Designing a minibinder against a molybdopterin synthase sulfur carrier subunit

The target is the sulfur carrier subunit of molybdopterin synthase from Chloroflexota, possibly just one domain of it. The site is a patch of strands and loops running out toward its C-terminal tail, and the binder is an 83-residue helical miniprotein.

Target: MDDHINLTVEFYGTSRQAADTSQLNIEIPSDNSVLWSDITTTLLEKLPGLAGKVIEVGSGCLVSSYAINLNGRHFINQEKTAFKDGDVLIIVPSMAGG

Starting binder: NDRERELRRQAERYIRVLRNLVEKMLRSGDPEGARDHARDLFEDMVRRLRREAGDDDDVLDEVIARLREAFERLMREVEEKLQ

In silico complex, binder last:
């Protein structure tokens, strides 16, 4: 049985420039939920321009000048979130450092 | 129709994201950042709405006006924090 979770990642501002696309639909093998690390693995494979600009090399952390809004509802701590099928991750610039 | 309904839903989603961003940045004590980042995001949202709807769409004008009104209301809140 091939269970997959389908996610959408939308890129705004400078993250759109780094990604060279406004959004990406990704499909990750899982029967329930996935972690941020599963998402970043796929993102860096498909959009290598994110490396070091939106996603830190090595750690896989979101670069601190960005934040993720989930489903247009609220900003999240992606490191503590279990992402589910149909989730939309909206990446926006949100900090001038820090 | 379905296209008009989708444009309105997207504008409502955009309004929520703008409000969330402004609230987040005001809570962190950065009202100048809230203003600048919300303005950039609002302009990007307008561009995306125009790409999706085309040039001659009365619903597009309506949803952009609604988004702009919400953005301007948020900016008035930010300006109160800057005083």
């Amino acid at each position: 049985m091939d269970d997959h979770i389908n996610l959408t990642v939308e890129f705004y501002g400078t993250s759109r420039q780094a990604a060279d696309t406004s959004q990406l639909n990704i499909e990750i093998p899982s029967d329930n939920s996935v972690l941020w690390s599963d998402i970043t693995t796929t993102l860096l494979e498909k959009l290598p321009g994110l490396a070091g600009k939106v996603i830190e090399v090595g750690s896989g952390c979101l670069v601190s000048s960005y934040a993720i809004n989930l489903n247009g509802r609220h900003f999240i701590n992606q490191e503590k979130t279990a992402f589910k099928d149909g989730d939309v991750l909206i990446i926006v610039p949100s900090m001038a450092g820090g | 129709n379905d296209r008009e309904r989708e444009l309105r839903r997207q504008a409502e989603r955009y309004i929520r994201v703008l409000r969330n961003l402004v609230e987040k940045m005001l809570r962190s004590g950065d009202p100048e950042g809230a203003r600048d980042h919300a303005r950039d995001l609002f302009e990007d949202m307008v561009r995306r709405l125009r790409r999706e709807a085309g040039d001659d769409d009365d619903v597009l004008d309506e949803v952009i006006a609604r988004l702009r009104e919400a953005f301007e209301r948020l900016m008035r809140e930010v300006e109160e924090k800057l005083q």

Binder helix 1 lies along target Gly72 and Phe75, while helix 2 covers target Tyr12 and Val92. Every structure and every effect on binding here is a computational prediction, not a measurement. Mutations always refer to the binder, and each design is compared with the current lead, initially the starting binder. Both chains have an Arg16, so watch the labels.

The first design combines Asn1Ser and Met25Phe. Asn1 has no lasting target contact, while Met25, on helix 1, rests against target Ser94 and Met95. If you make these mutations, predicted binding drops sharply. Ser1 stays off the target and Phe25 keeps methionine's partners, so the contacts don't explain the drop. A rigid ring may fit poorly here.

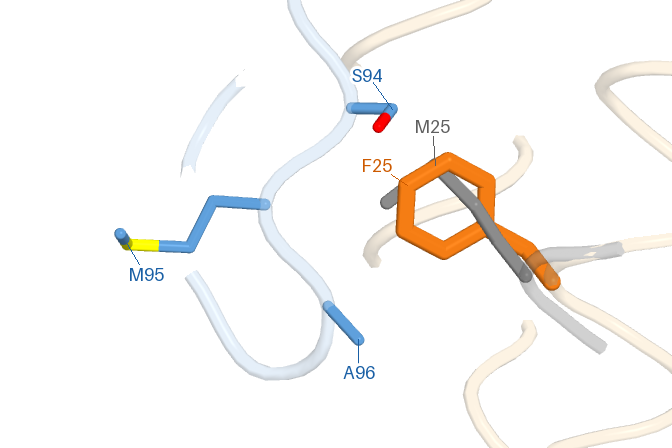
Met25Phe beside target Ser94, Met95 and Ala96, with the old side chain gray, the new one orange and target residues blue. The close-ups each come from a single predicted structure, whose polar contacts are dashed; the text goes by what most predictions agree on, which may be fewer bonds.

Next, Met25Phe comes with Asp30Gln, which replaces a loop residue that has no stable contact. Checked in silico, this looks like a major downgrade. Phe25 additionally reaches target Ala96, and Gln30 touches that residue and hydrogen-bonds to its backbone. Added contact evidently isn't enough, and suspicion falls on the recurring phenylalanine.

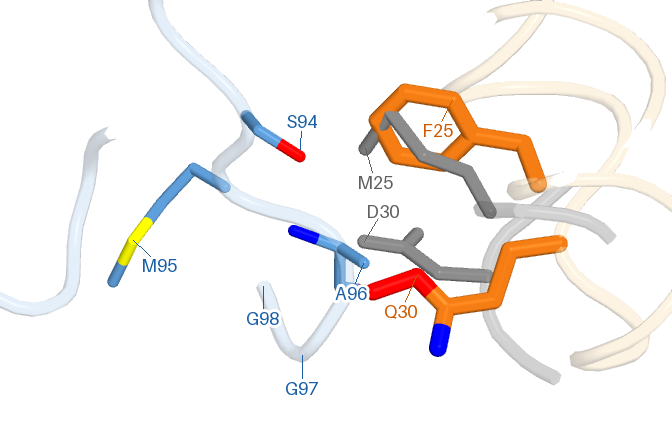
Met25Phe and Asp30Gln with target Ser94 through Gly98.

Another design pairs Met25Phe with Leu21Val, one helical turn away, where leucine contacts target Phe75 and Ser94. The pair weakens predicted binding, though less severely. Val21 touches target Val92 instead, Phe25 adds Pro93, and the binder loses its hydrogen bonds to Asn69 and Gly13. A smaller neighbor may partly accommodate the ring.

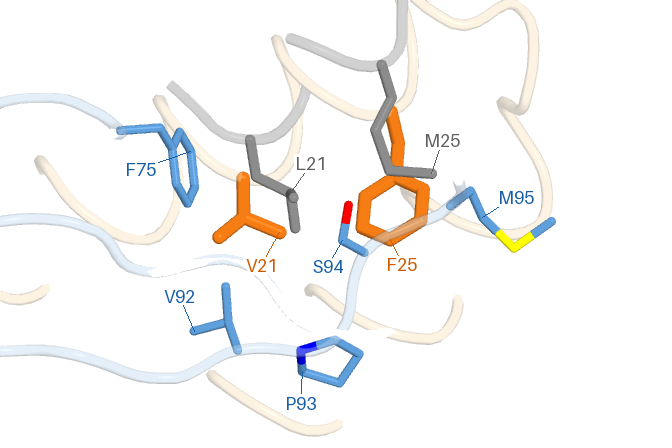
Met25Phe and Leu21Val with target Phe75 and Val92 through Met95.

Arg16Thr and Asn20Tyr both change helix 1. Binder Arg16 hydrogen-bonds to the target's Gly72 backbone, while Asn20 bonds to Asn69 and the His74 backbone and touches Phe75. The combination is a large predicted loss, and the binder can't be placed reliably. Threonine may be too short, tyrosine too bulky, or both.

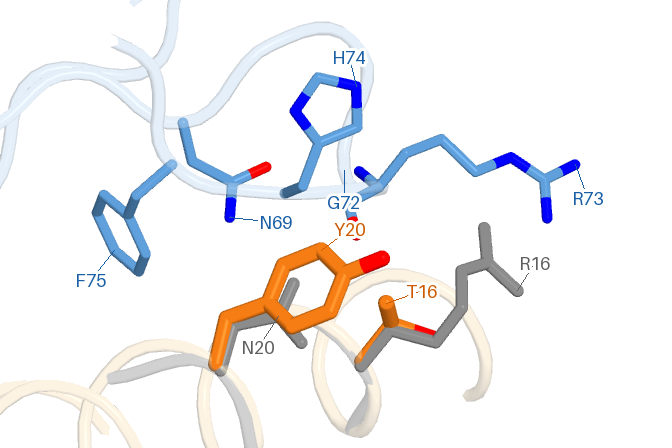
Asn20Tyr and Arg16Thr overlaid on the lead's pose, with target Asn69 and Gly72 through Phe75.

Now take Val17Ile and Met25Leu, at helix 1 positions touching target Gly72 and the Ser94/Met95 pair, respectively. Assuming the binder acquires both, the complex should be about as stable in the model as before. Ile17 adds target Ile90, while Leu25 only grazes Ser94. These conservative swaps may offset each other, or neither may matter much. The starting binder remains the current lead.

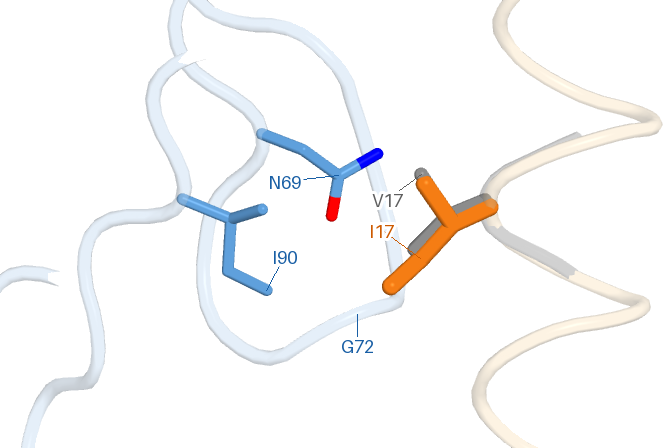
Val17Ile near target Asn69, Gly72 and Ile90.

Tyr14Phe changes a helix 1 residue that just brushes target Tyr12, and Arg47Gly a helix 2 residue with no persistent contact. With both, predicted binding falls a long way. Phe14 settles against Tyr12, but binder Leu41 and Arg48 lose that ring, and Arg48 loses its bond to the target's Phe11 backbone. Glycine may loosen the helix, or Phe14 may displace its neighbors.

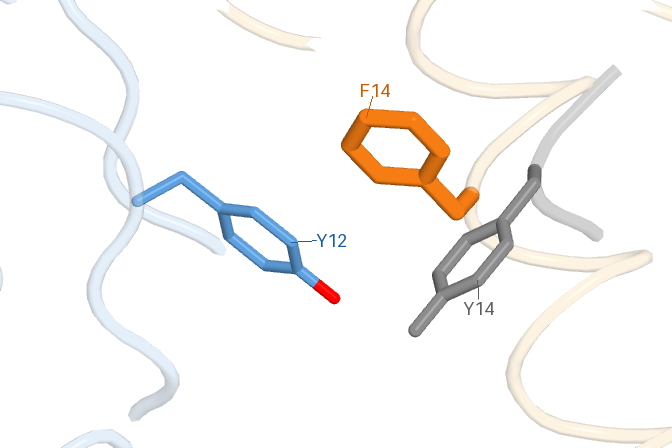
Tyr14Phe beside target Tyr12.

Arg16Lys and Arg48Gln replace the arginine bonded to target Gly72 and the one that bonds to Phe11 and lies against Tyr12 and Ser22. In silico, this looks like a severe downgrade, with no dependable binding position. Lysine keeps the charge, but neither replacement has arginine's flat, multi-donor guanidinium group, which one or both backbone sites may need.

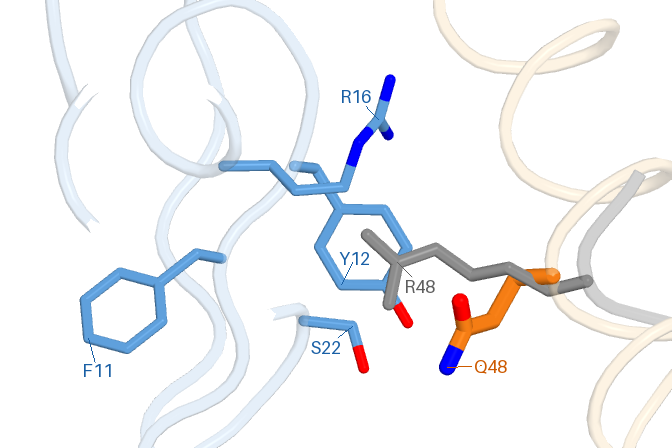
Arg48Gln overlaid on the lead's pose, with target Phe11, Tyr12, Arg16 and Ser22.

The next design has Asn20Met and Asp30Gln, changing the asparagine bonded to target Asn69 and His74 and the uninvolved loop aspartate. Together they strengthen predicted binding. Met20 trades those hydrogen bonds for a fit along Gly72, Arg73 and Phe75, Gln30 bonds to the Ala96 backbone, and binder Val17 picks up Ile90. A flexible, nonpolar side chain plausibly suits the surface beside Phe75, though neither mutation is tested alone. This becomes the current lead, and both mutations carry forward.

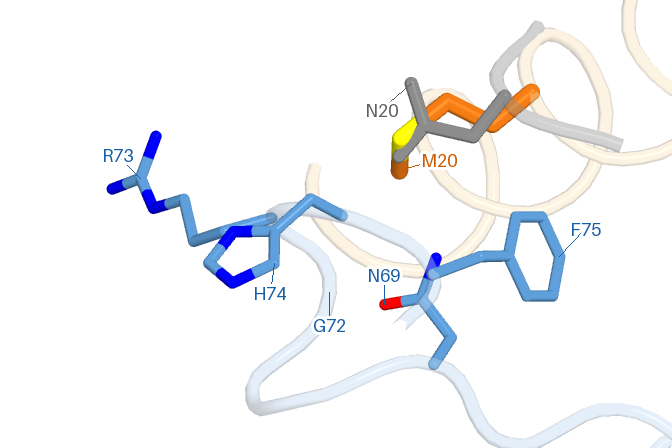
Asn20Met with target Asn69 and Gly72 through Phe75.

On that background come Arg13Lys and Leu21Ile. Arg13, on helix 1, forms a salt bridge with target Glu10 and touches Gly72 and Ile90, while Leu21 meets Phe75 and Ser94. The pair is a heavy loss for computed binding. Lys13 keeps arginine's partners, but Ile21 swaps Ser94 for Val92, and binder Lys24 leaves Phe75. As with valine, branching near the backbone may shift how the helix sits.

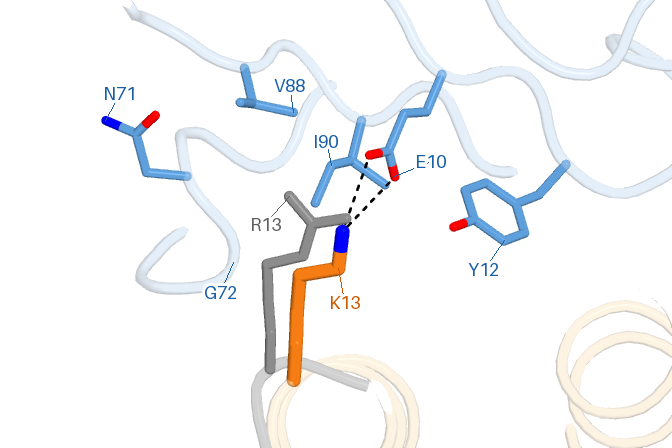
Arg13Lys with target Glu10, Gly72 and Ile90.

Arg16Asn again changes the binder's link to target Gly72, this time with Met45Phe, on helix 2 at the fringe of target Tyr12. With these in place, the modelled complex is far less stable. Phe45 engages Tyr12, but Asn16 hardly reaches Gly72, and helix 1 loses contacts with Ile90, Phe75 and Ser94. Asparagine is probably too short to anchor it.

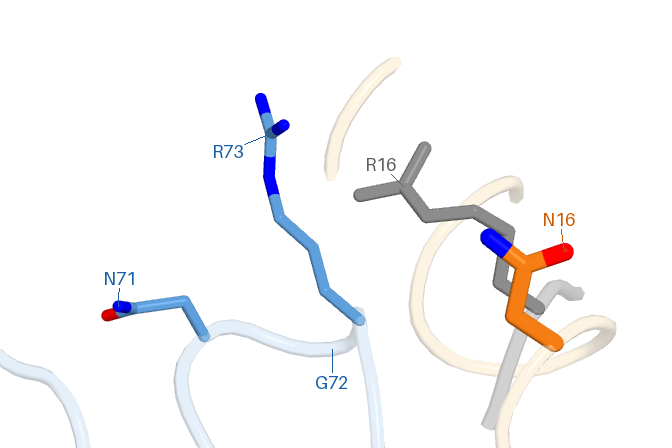
Arg16Asn near target Asn71, Gly72 and Arg73.

Arg16Gln is paired with Lys24Tyr, where the lysine lies across target Phe75 and Ser94. If you make this pair, predicted binding goes down steeply. Gln16 only skims Gly72, and Tyr24 keeps Ser94 but misses Phe75. Every replacement of binder Arg16 has fared badly, suggesting its backbone bond matters, although another mutation always comes along.

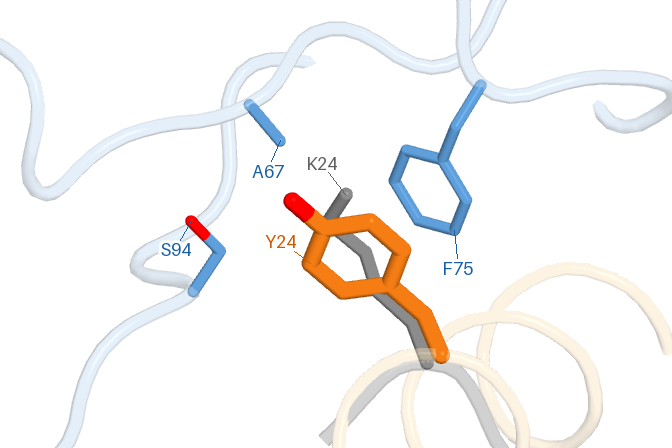
Lys24Tyr with target Ala67, Phe75 and Ser94.

Arg47Pro and Arg48Asn sit side by side on helix 2. In the current lead both arginines are near target Arg16, and Arg48 also touches Tyr12 and bonds to the Phe11 and Ser22 backbones. The computed verdict is a big downgrade. Pro47 makes no lasting contact, and Asn48 gives up the old partners for a hydrogen bond to target Arg16. Lost reach and a proline-distorted helix are both plausible causes.

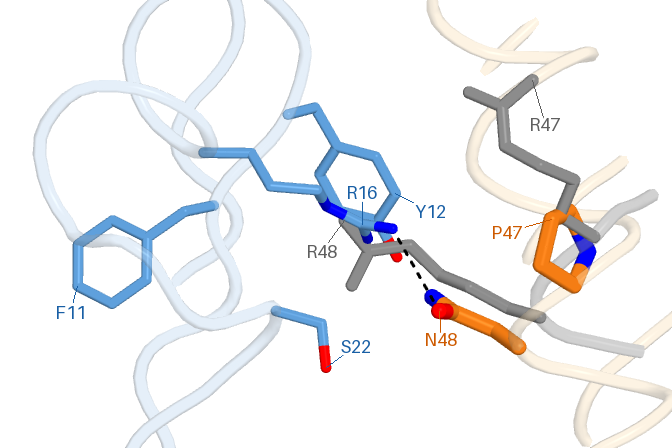
Arg48Asn and Arg47Pro with target Phe11, Tyr12, Arg16 and Ser22.

Met25Gln changes the contact with target Ser94 and Met95, while Asp44Pro replaces a helix 2 residue that now touches Tyr12 and forms a salt bridge with target Arg16. They greatly weaken predicted binding, leaving the binder's placement uncertain. Proline removes the charge and probably kinks the helix, and glutamine may be too polar beside Met95.

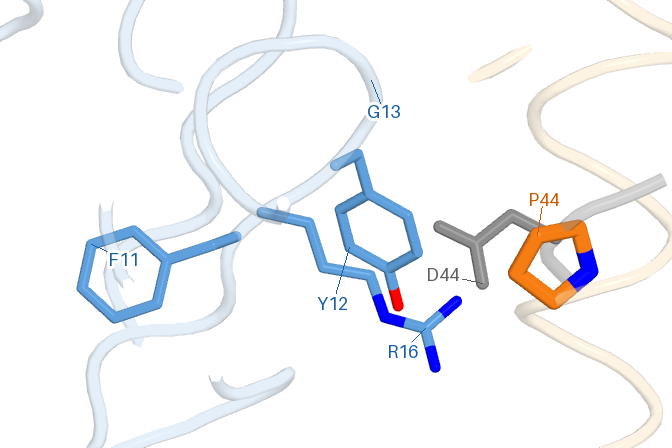
Asp44Pro near target Phe11, Tyr12, Gly13 and Arg16.

Then there are Leu21Gln and His37Phe. Leu21 contacts target Phe75 and Ser94, while His37, on helix 2, lies against Pro93 and Ser94 and bonds to the Met95 backbone. This is a large predicted loss, again without a trustworthy arrangement. Glutamine puts an amide into a greasy contact and phenylalanine can't make histidine's hydrogen bond, so either could be responsible.

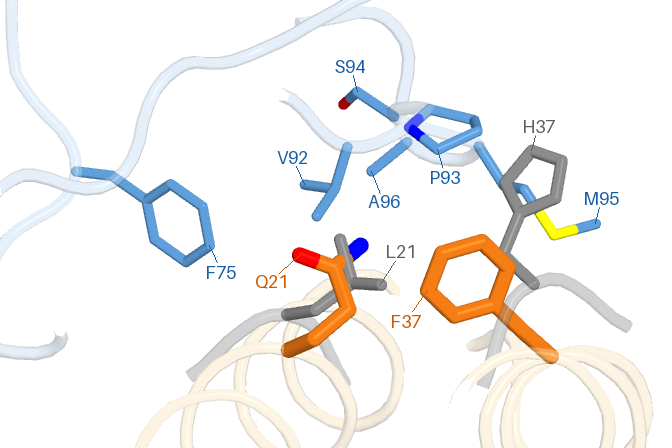
Leu21Gln and His37Phe with target Phe75 and Val92 through Ala96.

Gln30Glu and Asp44Glu alter the residues bonded to target Ala96 and target Arg16, respectively. Assuming the binder takes both, the complex is expected to be less stable. Both bonds survive and Glu44 adds one to the Gly13 backbone, but the binder loses contacts at Ile90, Phe75 and Ser94. The longer acid may nudge it out of register, or the new loop charge may be unwelcome.

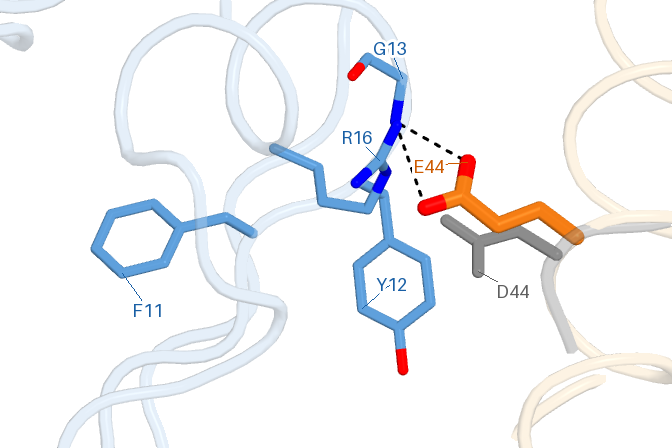
Asp44Glu with target Phe11, Tyr12, Gly13 and Arg16.

Ser28Ala changes a helix 1 residue with no regular target contact, and Arg47Glu changes an arginine close to the like-charged target Arg16. If you make both, predicted binding goes up. Glu47 forms a salt bridge with target Arg16, alongside binder Asp44, while Ala28 stays off the target. Turning repulsion into attraction is the likely reason, and unlike glycine or proline, glutamate suits a helix. Alanine may also help by steadying helix 1. This becomes the current lead.

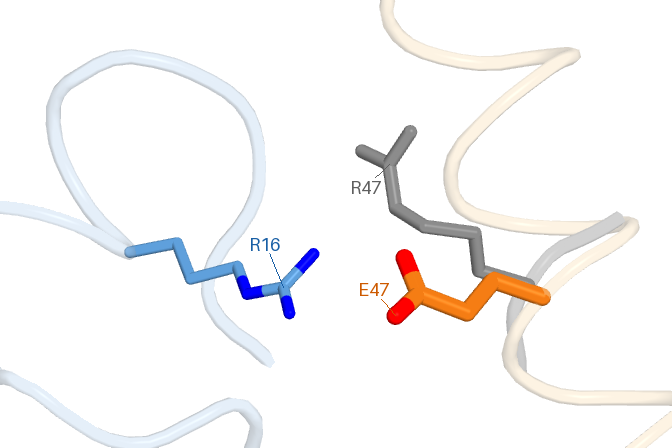
Arg47Glu beside target Arg16.

That design is the best overall, carrying Asn20Met, Ser28Ala, Asp30Gln and Arg47Glu. It has a confidently modelled interface and better predicted binding than the starting binder.

Final binder: NDRERELRRQAERYIRVLRMLVEKMLRAGQPEGARDHARDLFEDMVERLRREAGDDDDVLDEVIARLREAFERLMREVEEKLQ

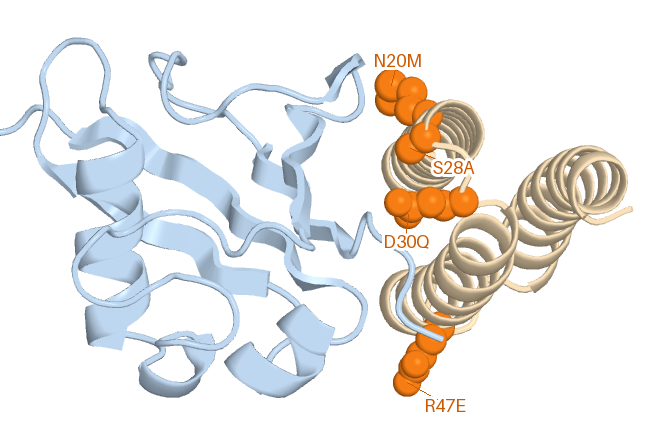
The final complex, with the target pale blue, the binder pale orange and side chains that differ from the start as orange spheres.

So what does this target want? Since the mutations come in pairs, single-position preferences are inferences. On helix 1, the predictions favor keeping Arg13 against target Glu10 and binder Arg16 against the Gly72 backbone. They favor aliphatic contact from Val17 to target Ile90, and from Met20, Leu21 and the stem of Lys24 around target Phe75. Toward the target's tail, they favor methionine or perhaps leucine at binder position 25, with Gln30 and His37 bonding to the backbone.

On helix 2, they favor Leu41 over target Tyr12 and Val92, Arg48 reaching the Phe11 and Ser22 backbones, and the acids Asp44 and Glu47 facing target Arg16. They disfavor new aromatic rings at the interface, especially at position 25, branched or polar replacements for Leu21, shorter stand-ins for the backbone-binding arginines, and glycine or proline in helix 2.